Reading a nanobody interface on an archaeal winged helix protein

The target is an ArnR1-like winged helix-turn-helix domain-containing protein from Archaea, or possibly one domain of it. The site in question combines helices, strands and loops, and the binder is a nanobody. Every structure and binding outcome described here is a computed prediction, and none comes from an experiment.

The target sequence is: MSLEFLTRSDVREILFELMWGDRFVRDLKTKTSSDDEFIEIKKRLLEDELVYDLRGDNNSPYLSLTDKGVAIVNRLYEVERILEGEDIDAD

The starting nanobody is: EVQLVESGGGLVQPGGSLRLSCAASGFTFSRYVMGWFRQAPGQEREFVALIAVTVGMTDYSDSARGRFTISRDNAKNTVYLQMNSLKPEDTGVYFCAARDRHSFAGEANFSYWGQGTQVTVSS

This is the structural model for those sequences.
């Protein structure tokens, strides 16, 4: 996976939403410009093992972060806070 | 057995401050999204603040933003709510809640709830 992919705003929005809990695919699609773009993003997230692709009640698809996914999102969030001028102890 | 125990509530004058604590036990605290909710008499329970499994990722209701700060100490299994510039409309019972990060988001999916601590803001 390229770091360029993780800097995309639609990718970051999807990943940050998942830190609050599992999300149905229908609720995540609103973060992308099209269904085709969402399918491509989901495919790449699955290939790098950042998410599980799961089914809930009524066979409704949803995504859940893996432990690797959580680790990646934590670092992305911290970088974003630093770039926005938050004081962070570098030690 | 899972327990969430809130403390730090009380009577305070408008403009005052309170710090609520919620001590957690019986689960792996660092894997849970923690939240504060409140309920005034005759009102529906409402969201106040959330903190994700990271200590820096937080969210607030519009009424809390800028006045309240949620934080967590994973070493002490404790979540806090610092409440500043308190107003009479902040009066209510404040509940701590926990949701596994592998659960769906939303208030309905919080699995564990404390009994609440009373906050009263009046002159």
């Amino acid at each position: 996976m390229s770091l360029e992919f993780l800097t995309r705003s639609d990718v970051r929005e999807i990943l940050f939403e998942l830190m609050w809990g599992d999300r149905f695919v229908r609720d995540l699609k609103t973060k992308t410009s099209s269904d085709d773009e969402f399918i491509e993003i989901k495919k790449r997230l699955l290939e790098d093992e950042l998410v599980y692709d799961l089914r809930g009640d009524n066979n409704s698809p949803y995504l859940s972060l893996t432990d690797k996914g959580v680790a990646i999102v934590n670092r992305l969030y911290e970088v974003e806070r630093i770039l926005e001028g938050e004081d962070i102890d570098a030690d | 057995e899972v327990q969430l125990v809130e403390s730090g509530g009380g009577l305070v004058q408008p403009g005052g401050s309170l710090r609520l604590s919620c001590a957690a036990s019986g689960f792996t605290f660092s894997r849970y999204v923690m939240g504060w909710f409140r309920q005034a008499p005759g009102q529906e329970r409402e969201f106040v603040a959330l903190i994700a499994v990271t200590v820096g990722m937080t969210d607030y209701s519009d009424s809390a933003r800028g006045r309240f700060t949620i934080s967590r100490d994973n070493a002490k299994n404790t979540v806090y709510l610092q409440m500043n510039s308190l107003k009479p409309e902040d009066t209510g019972v404040y509940f701590c809640a926990a949701r596994d990060r592998h659960s769906f988001a939303g208030e309905a999916n919080f699995s564990y709830w404390g009994q609440g601590t009373q906050v009263t803001v009046s002159s």

Residues are numbered sequentially along each chain, with no antibody numbering scheme. The target's helices contribute F16, M19, W20, D67, V70, V73, N74, Y77 and R81 to the site. Its strands supply Y52, Y62, S64 and L65, and its loops add T66 and the stretch from G21 to F24.

In the starting model, the binder's CDR1 and CDR2 loops meet the helical surface, while CDR3 reaches across to the loops and strands. All substitutions are in the binder. Each variant is built from the baseline, meaning the best design so far, and is compared with it.

1. What happens when two small CDR2 residues grow, as in A52L/G56S? A52 rests against target W20, and G56 makes a hydrogen bond through its backbone to target Y77. The pair is predicted to be harmless but brings no gain, so the starting design remains the baseline. The variant cannot be placed reliably on the target, which leaves open how either larger side chain is accommodated.

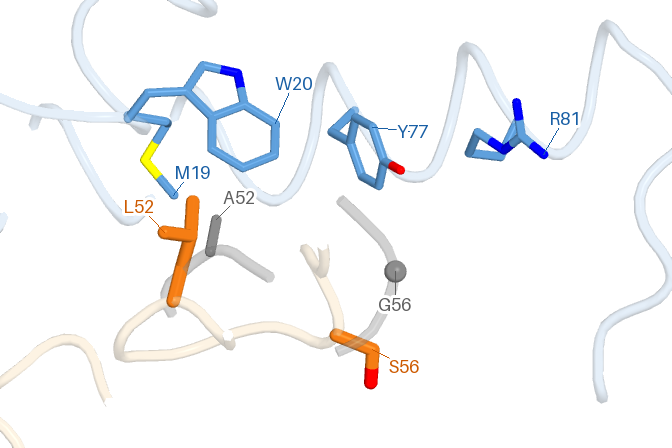
A52L/G56S is shown near target M19, W20, Y77 and R81, with old side chains in gray, new ones in orange and target residues in blue. The close-ups each come from a single predicted structure, whose polar contacts are dashed; only those that persist from model to model count as bonds in the text.

2. How does the interface respond to the larger side chains of M57W/F104Y? M57 in CDR2 lies among target F16, M19, W20 and Y77, while F104 in CDR3 meets target D22, R23, F24 and Y62. The predicted effect is negative, and both substitutions are dropped. No dependable arrangement of the complex emerges. Extra bulk may disturb either of these well-surrounded positions, but this pair cannot tell us which.

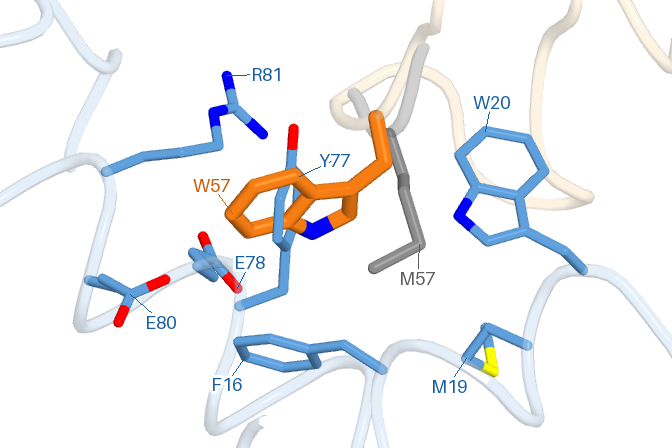
M57W is shown with the variant laid onto the earlier design's pose, among target residues including F16, M19, W20 and Y77.

3. What does a proline do in CDR3, with A105P? The alanine touches target R23 and shares a backbone-to-backbone hydrogen bond with target D22. This substitution is predicted to be helpful, and it enters the baseline. Proline has no amide hydrogen to donate, and the bond to D22 disappears, but its ring lies against target G21 and R23. The added packing, perhaps together with a stiffer CDR3, seems to outweigh the lost bond.

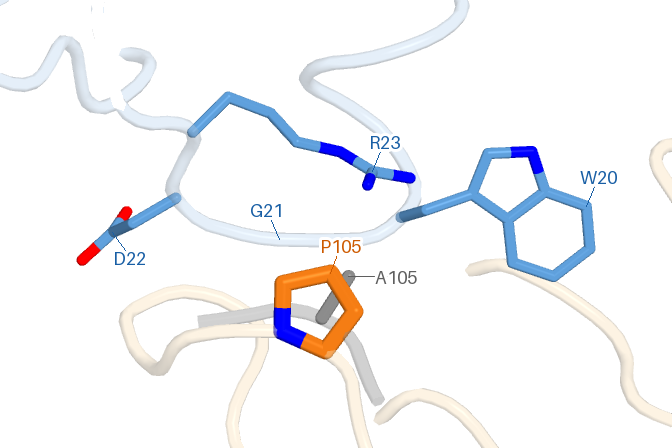
A105P appears beside target W20, G21, D22 and R23.

4. How much does a single hydroxyl matter, when F104Y is made alone? The phenylalanine ring sits against target D22, R23, F24 and Y62. Here the predicted effect is strongly negative, so F104 stays. The modelled complex is too uncertain to supply new contacts. A reasonable inference is that the tip of the ring has little spare room, or that a hydroxyl there would give up water without finding a suitable partner.

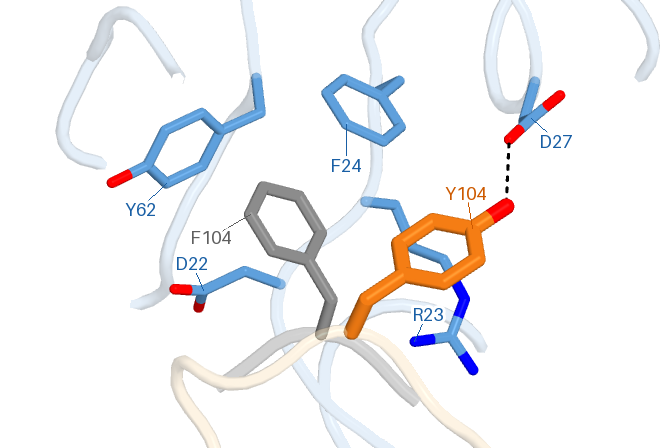
F104Y is drawn with target D22, R23, F24, D27 and Y62.

5. Suppose two charged residues become aromatic, in D59F/R101W: what follows? D59 contacts target W20, and R101 forms a salt bridge with target D67 while lying against target V70. The combination is predicted to be harmful and is not kept. F59 still meets W20 and W101 still meets V70, but the salt bridge is gone. That loss is a likely cost, since neither ring finds a new partner, although D59F may contribute too.

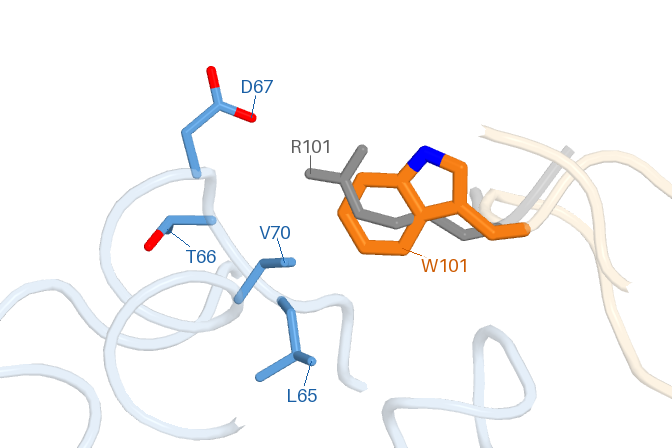
R101W is seen next to target L65, T66, D67 and V70.

6. What about enlarging one residue and shrinking another, with A52L/F104N? A52 adjoins target W20, and F104 is surrounded by target D22, R23, F24 and Y62. The predicted effect is negative by a wide margin, and the baseline is unchanged. With no trustworthy placement of the binder, we can only reason from chemistry: a small, polar asparagine probably cannot replace the broad face of a phenyl ring. The leucine may share the blame.

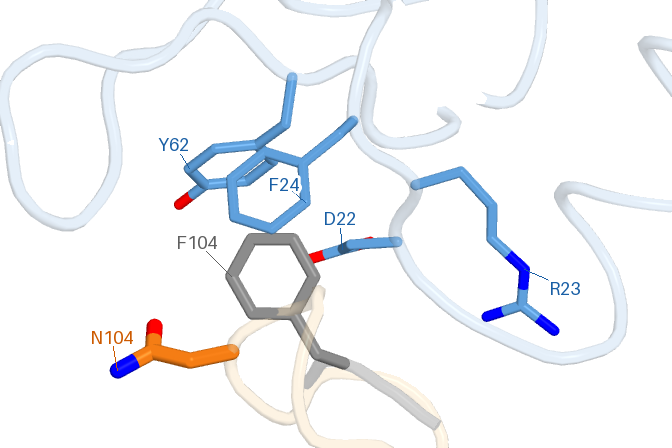
F104N is shown among target D22, R23, F24 and Y62.

7. What comes of trimming a CDR2 threonine, in T58A? T58 only grazes target W20. The predicted effect is neutral, and the baseline keeps its threonine. Alanine makes the same marginal contact, which suggests that the threonine's hydroxyl and methyl contribute little. Elsewhere, binder R31 gains a salt bridge to target D67, without any evident overall benefit.

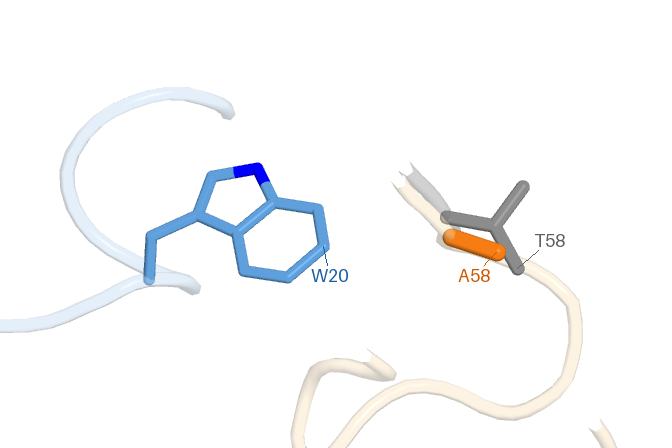
T58A is drawn alongside target W20.

8. How does R31N/V55P fare? R31 in CDR1 has no lasting contact with the target in the baseline, and V55 in CDR2 just brushes target R81. Together they are predicted to be helpful, and both are carried forward. N31 also lacks a steady partner, while P55 lightly touches target Y77, so the contacts do not explain the gain. Proline might favor a useful CDR2 conformation, but neither substitution is tested alone.

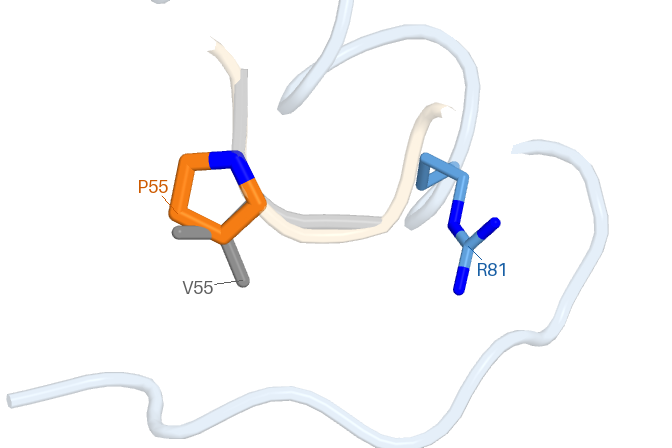
V55P appears with target R81.

9. What if an arginine is added to CDR2 and another removed from CDR3, through G56R/R101H? The backbone of G56 bonds to target Y77. R101 pairs with target D67, lies against target V70 and makes a hydrogen bond to the backbone of target L65. The predicted effect is negative, and the variant is set aside. R56 keeps the backbone bond, leans on Y77 and gains a salt bridge to target E86, while binder T54 shifts from Y77 to target M19. H101, however, only skims target G21, D22 and V70. Losing the long arginine's interactions plausibly outweighs the gains, though replacing a flexible glycine could carry its own cost.

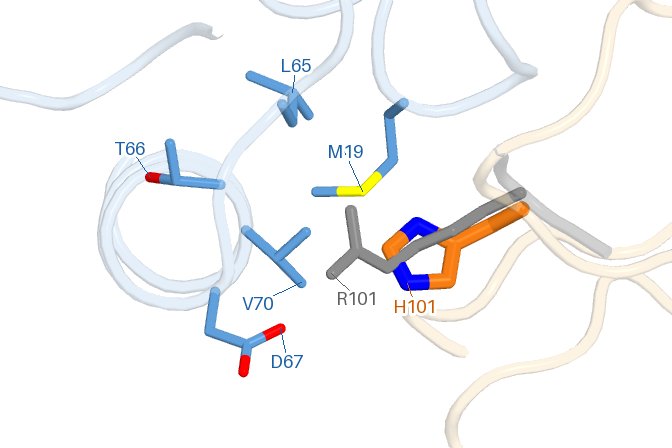
R101H is shown with target M19, L65, T66, D67 and V70.

10. What do two new arginines bring, in T54R/H102R? T54 makes a hydrogen bond to target N74 and contacts target Y77, while H102 bonds to target S64. This pair is predicted to be very harmful, and neither substitution is retained. The binder's position becomes uncertain, so no new contacts can be assigned. Long, charged side chains may fit poorly where shorter ones already reach the target, but either or both could be responsible.

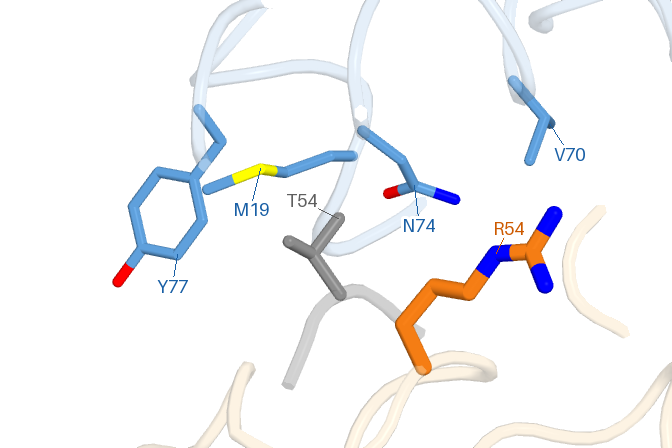
T54R is seen near target M19, V70, N74 and Y77.

11. What does M57W do by itself? The methionine is nestled among target F16, M19, W20 and Y77. On its own, the substitution has a strongly negative predicted effect, and M57 remains. The prediction offers no reliable picture of the tryptophan in place. Both residues are hydrophobic, so shape is the likelier explanation: a slender, flexible methionine can bend between its neighbors in a way that a rigid double ring cannot.

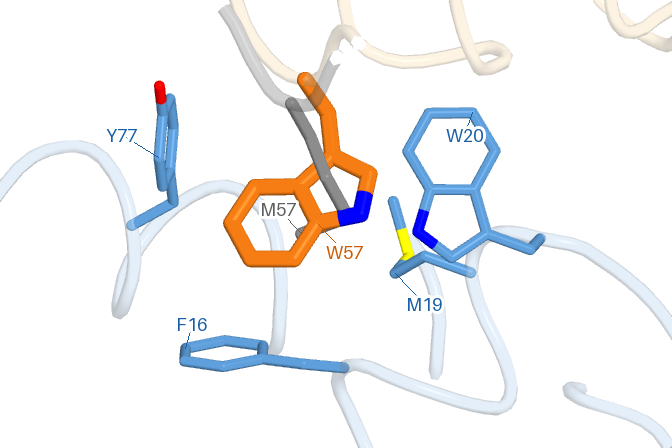
M57W is drawn amid target F16, M19, W20 and Y77.

12. What happens when two CDR2 threonines give way to nonpolar residues, in T54V/T58P? T54 bonds to target N74 and touches target Y77, while T58 is at the fringe of target W20. The predicted effect is negative, so the baseline stands. V54 contacts target M19 and N74 but loses both the hydrogen bond and the Y77 contact, and P58 only brushes W20 and Y77. The cost could come from those losses at position 54 or from proline constraining the backbone at 58.

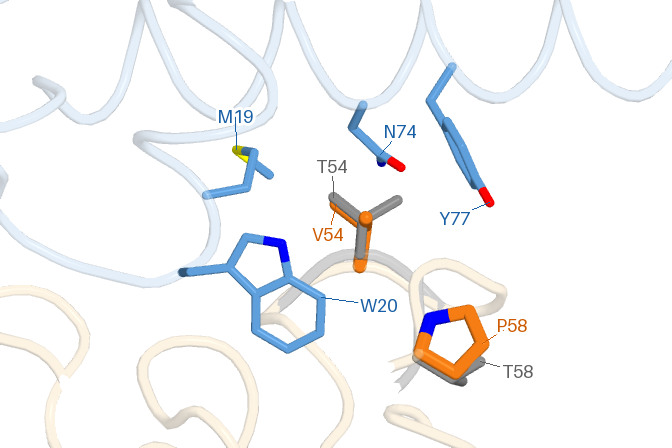
T54V/T58P appears with target M19, W20, N74 and Y77.

13. And A52L, with no accompanying substitution? In the present baseline, A52 sits against target M19 and W20. Leucine is predicted to be very harmful and is rejected. It touches the same target residues, but its binder neighbors lose contacts: V33 with target W20, V53 with target M19, and M57 with target F16. The larger side chain appears to prop the surfaces apart. Since A52L/G56S is neutral in the starting design, this crowding may depend on the surrounding loop, which now carries P55 and lacks that serine.

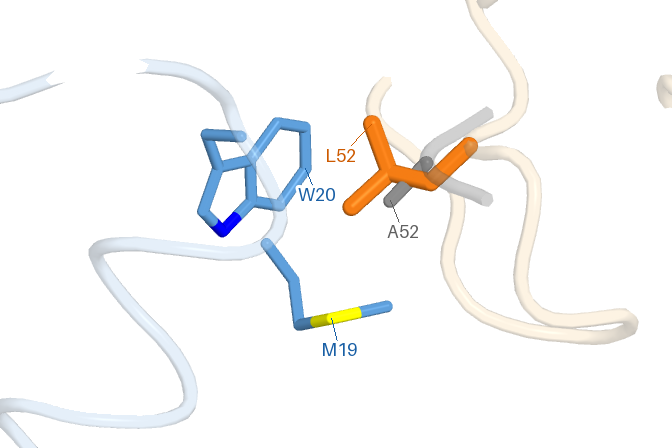
A52L is shown beside target M19 and W20.

14. How does T58A behave now that the baseline includes N31 and P55? The threonine still has only a glancing contact with target W20. Once again the substitution is predicted to be harmless, without an advantage that would carry it forward. A58 remains at the edge of W20. A similar result in two backgrounds supports the idea that the threonine side chain does little at this interface.

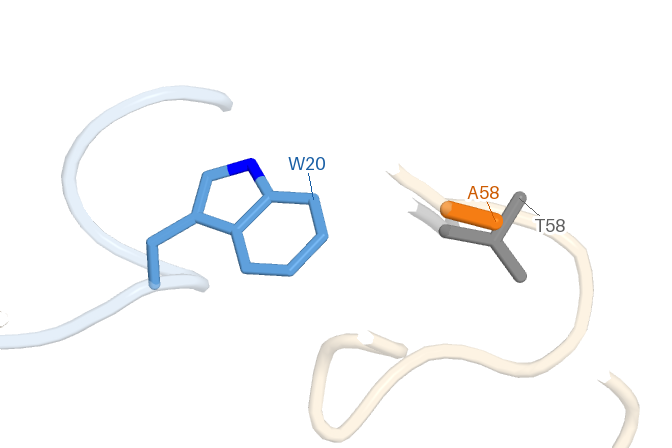
T58A is seen next to target W20.

15. What should we expect from T54I/S111K? T54 has its hydrogen bond to target N74 and its contact with target Y77, while S111 in CDR3 has no regular partner on the target. The predicted effect is positive, and this variant becomes the baseline. I54 gives up the hydrogen bond but spans target M19, N74 and Y77, whereas K111 makes no steady contact. Isoleucine is one carbon larger than valine and keeps the Y77 contact that valine loses. Fuller nonpolar packing is therefore an attractive explanation, although a contribution from the lysine cannot be excluded.

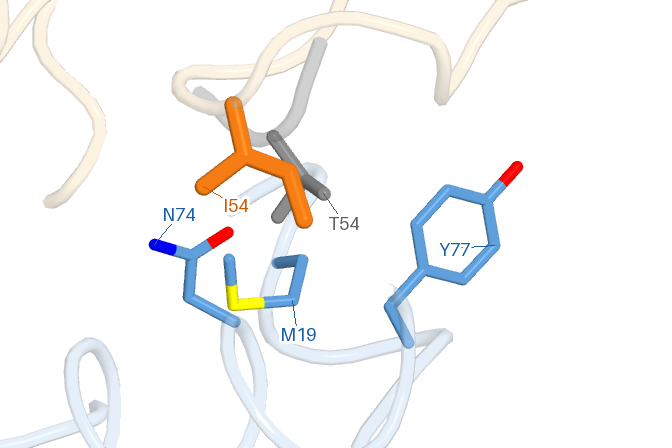
T54I is drawn with target M19, N74 and Y77.

16. Where does I51L/R101G take the design? I51 in CDR2 scarcely reaches target W20. R101 engages the target through the D67 salt bridge, the bond to the L65 backbone and contact with V70. A large negative effect is predicted, and both substitutions are discarded. L51 stays marginal, G101 merely grazes target W20, G21 and D22, and binder P105 loses its contact with G21. Removing the arginine side chain, and perhaps loosening CDR3 with glycine, is the more likely cause, though I51L is not tested separately.

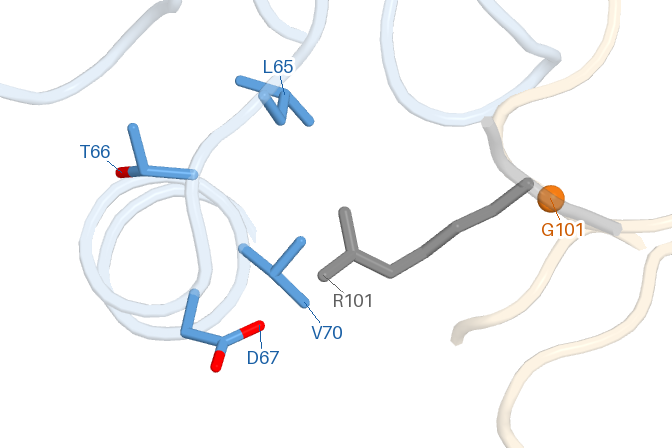
R101G appears near target L65, T66, D67 and V70.

17. What difference does one more carbon make in CDR1, with V33L? The valine is among the binder residues gathered around target W20. Leucine is predicted to be helpful, and it joins the baseline. Its partner is still W20, so no newly contacted residue accounts for the gain. The longer side chain may simply fit more closely against the tryptophan's broad ring system.

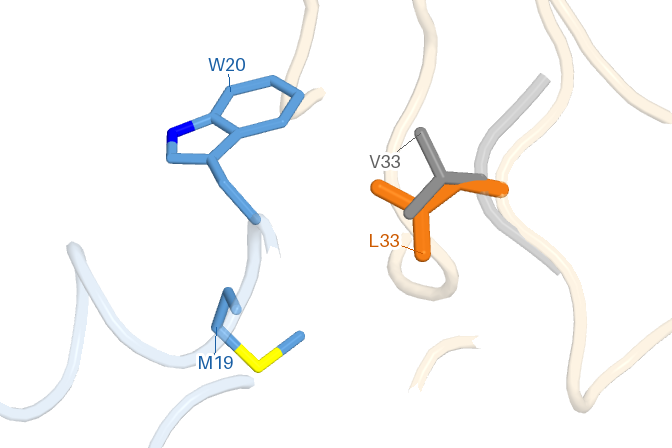
V33L is shown alongside target M19 and W20.

18. What does a negative charge in CDR3 do, introduced by A108E? The alanine makes no sustained contact with the target. Predicted binding is essentially unchanged, and the baseline retains A108. The glutamate finds no steady partner either, presumably because it remains in solvent, away from the interface.

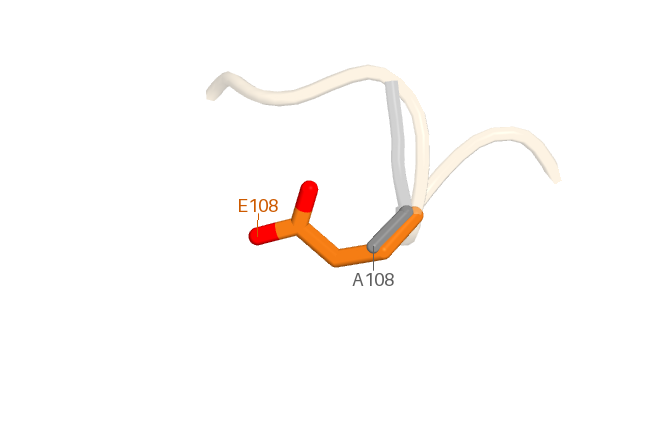
A108E is shown with no target residue close enough to be drawn.

19. What happens when one polar side chain replaces another, in H102N? The histidine makes a hydrogen bond to target S64. The predicted effect is negative, so H102 is kept. Asparagine preserves the bond to S64 and even adds one to the backbone of target L65, so the contacts do not account for the outcome. The histidine ring may offer a shape or bonding geometry that the smaller amide cannot match.

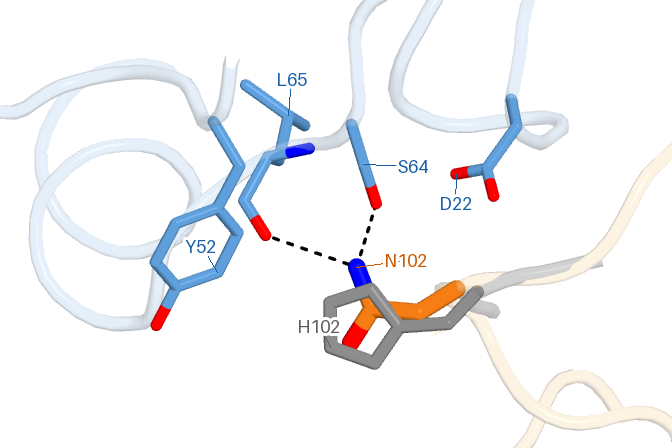
H102N is drawn among target D22, Y52, S64 and L65.

The best design overall is the baseline established by variant 17, which carries R31N/V33L/T54I/V55P/A105P/S111K. It is predicted to bind far better than the starting nanobody, and its interface is modelled with confidence.

Its sequence is: EVQLVESGGGLVQPGGSLRLSCAASGFTFSNYLMGWFRQAPGQEREFVALIAVIPGMTDYSDSARGRFTISRDNAKNTVYLQMNSLKPEDTGVYFCAARDRHSFPGEANFKYWGQGTQVTVSS

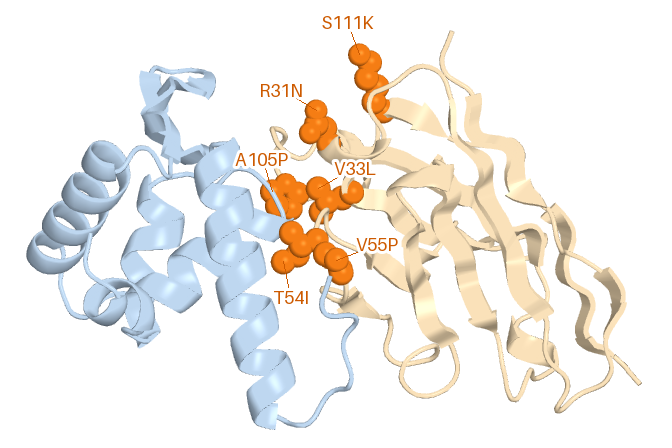
The whole final complex is shown with the target in pale blue, the binder in pale orange and the side chains that differ from the start as orange spheres.

What, then, does this target want from a binder? On its helical surface, the predictions favor closely fitted, mostly nonpolar side chains. Binder L33, L50, A52, M57 and D59 surround target W20, and binder R99 bonds to that tryptophan's backbone. Leucine is preferred to valine at 33, a small alanine suits 52, and a flexible methionine suits 57. Binder I54 covers target M19, V73, N74 and Y77 in the final model, while the backbones of binder P55 and G56 bond to target R81 and Y77, respectively. I54 and P55 each arrive with a second substitution, so their individual benefits remain inferences.

Along the target's loops and strands, the predictions favor phenylalanine at binder position 104 and proline at 105, next to the backbone bond between binder S103 and target D22. Histidine is preferred at 102, facing target S64. So is arginine at 101, which reaches target L65, D67 and V70: every variant replacing it fares worse, although each also carries another substitution.

The clearest things to avoid, according to these predictions, are tryptophan at 57, tyrosine at 104 and, at least in the P55 background, leucine at 52. Alanine at 58 and glutamate at 108 make little difference. An extra hydrogen bond or salt bridge does not by itself ensure better predicted binding, and the modelled interface seems to gain most from side chains whose size and shape match the space available.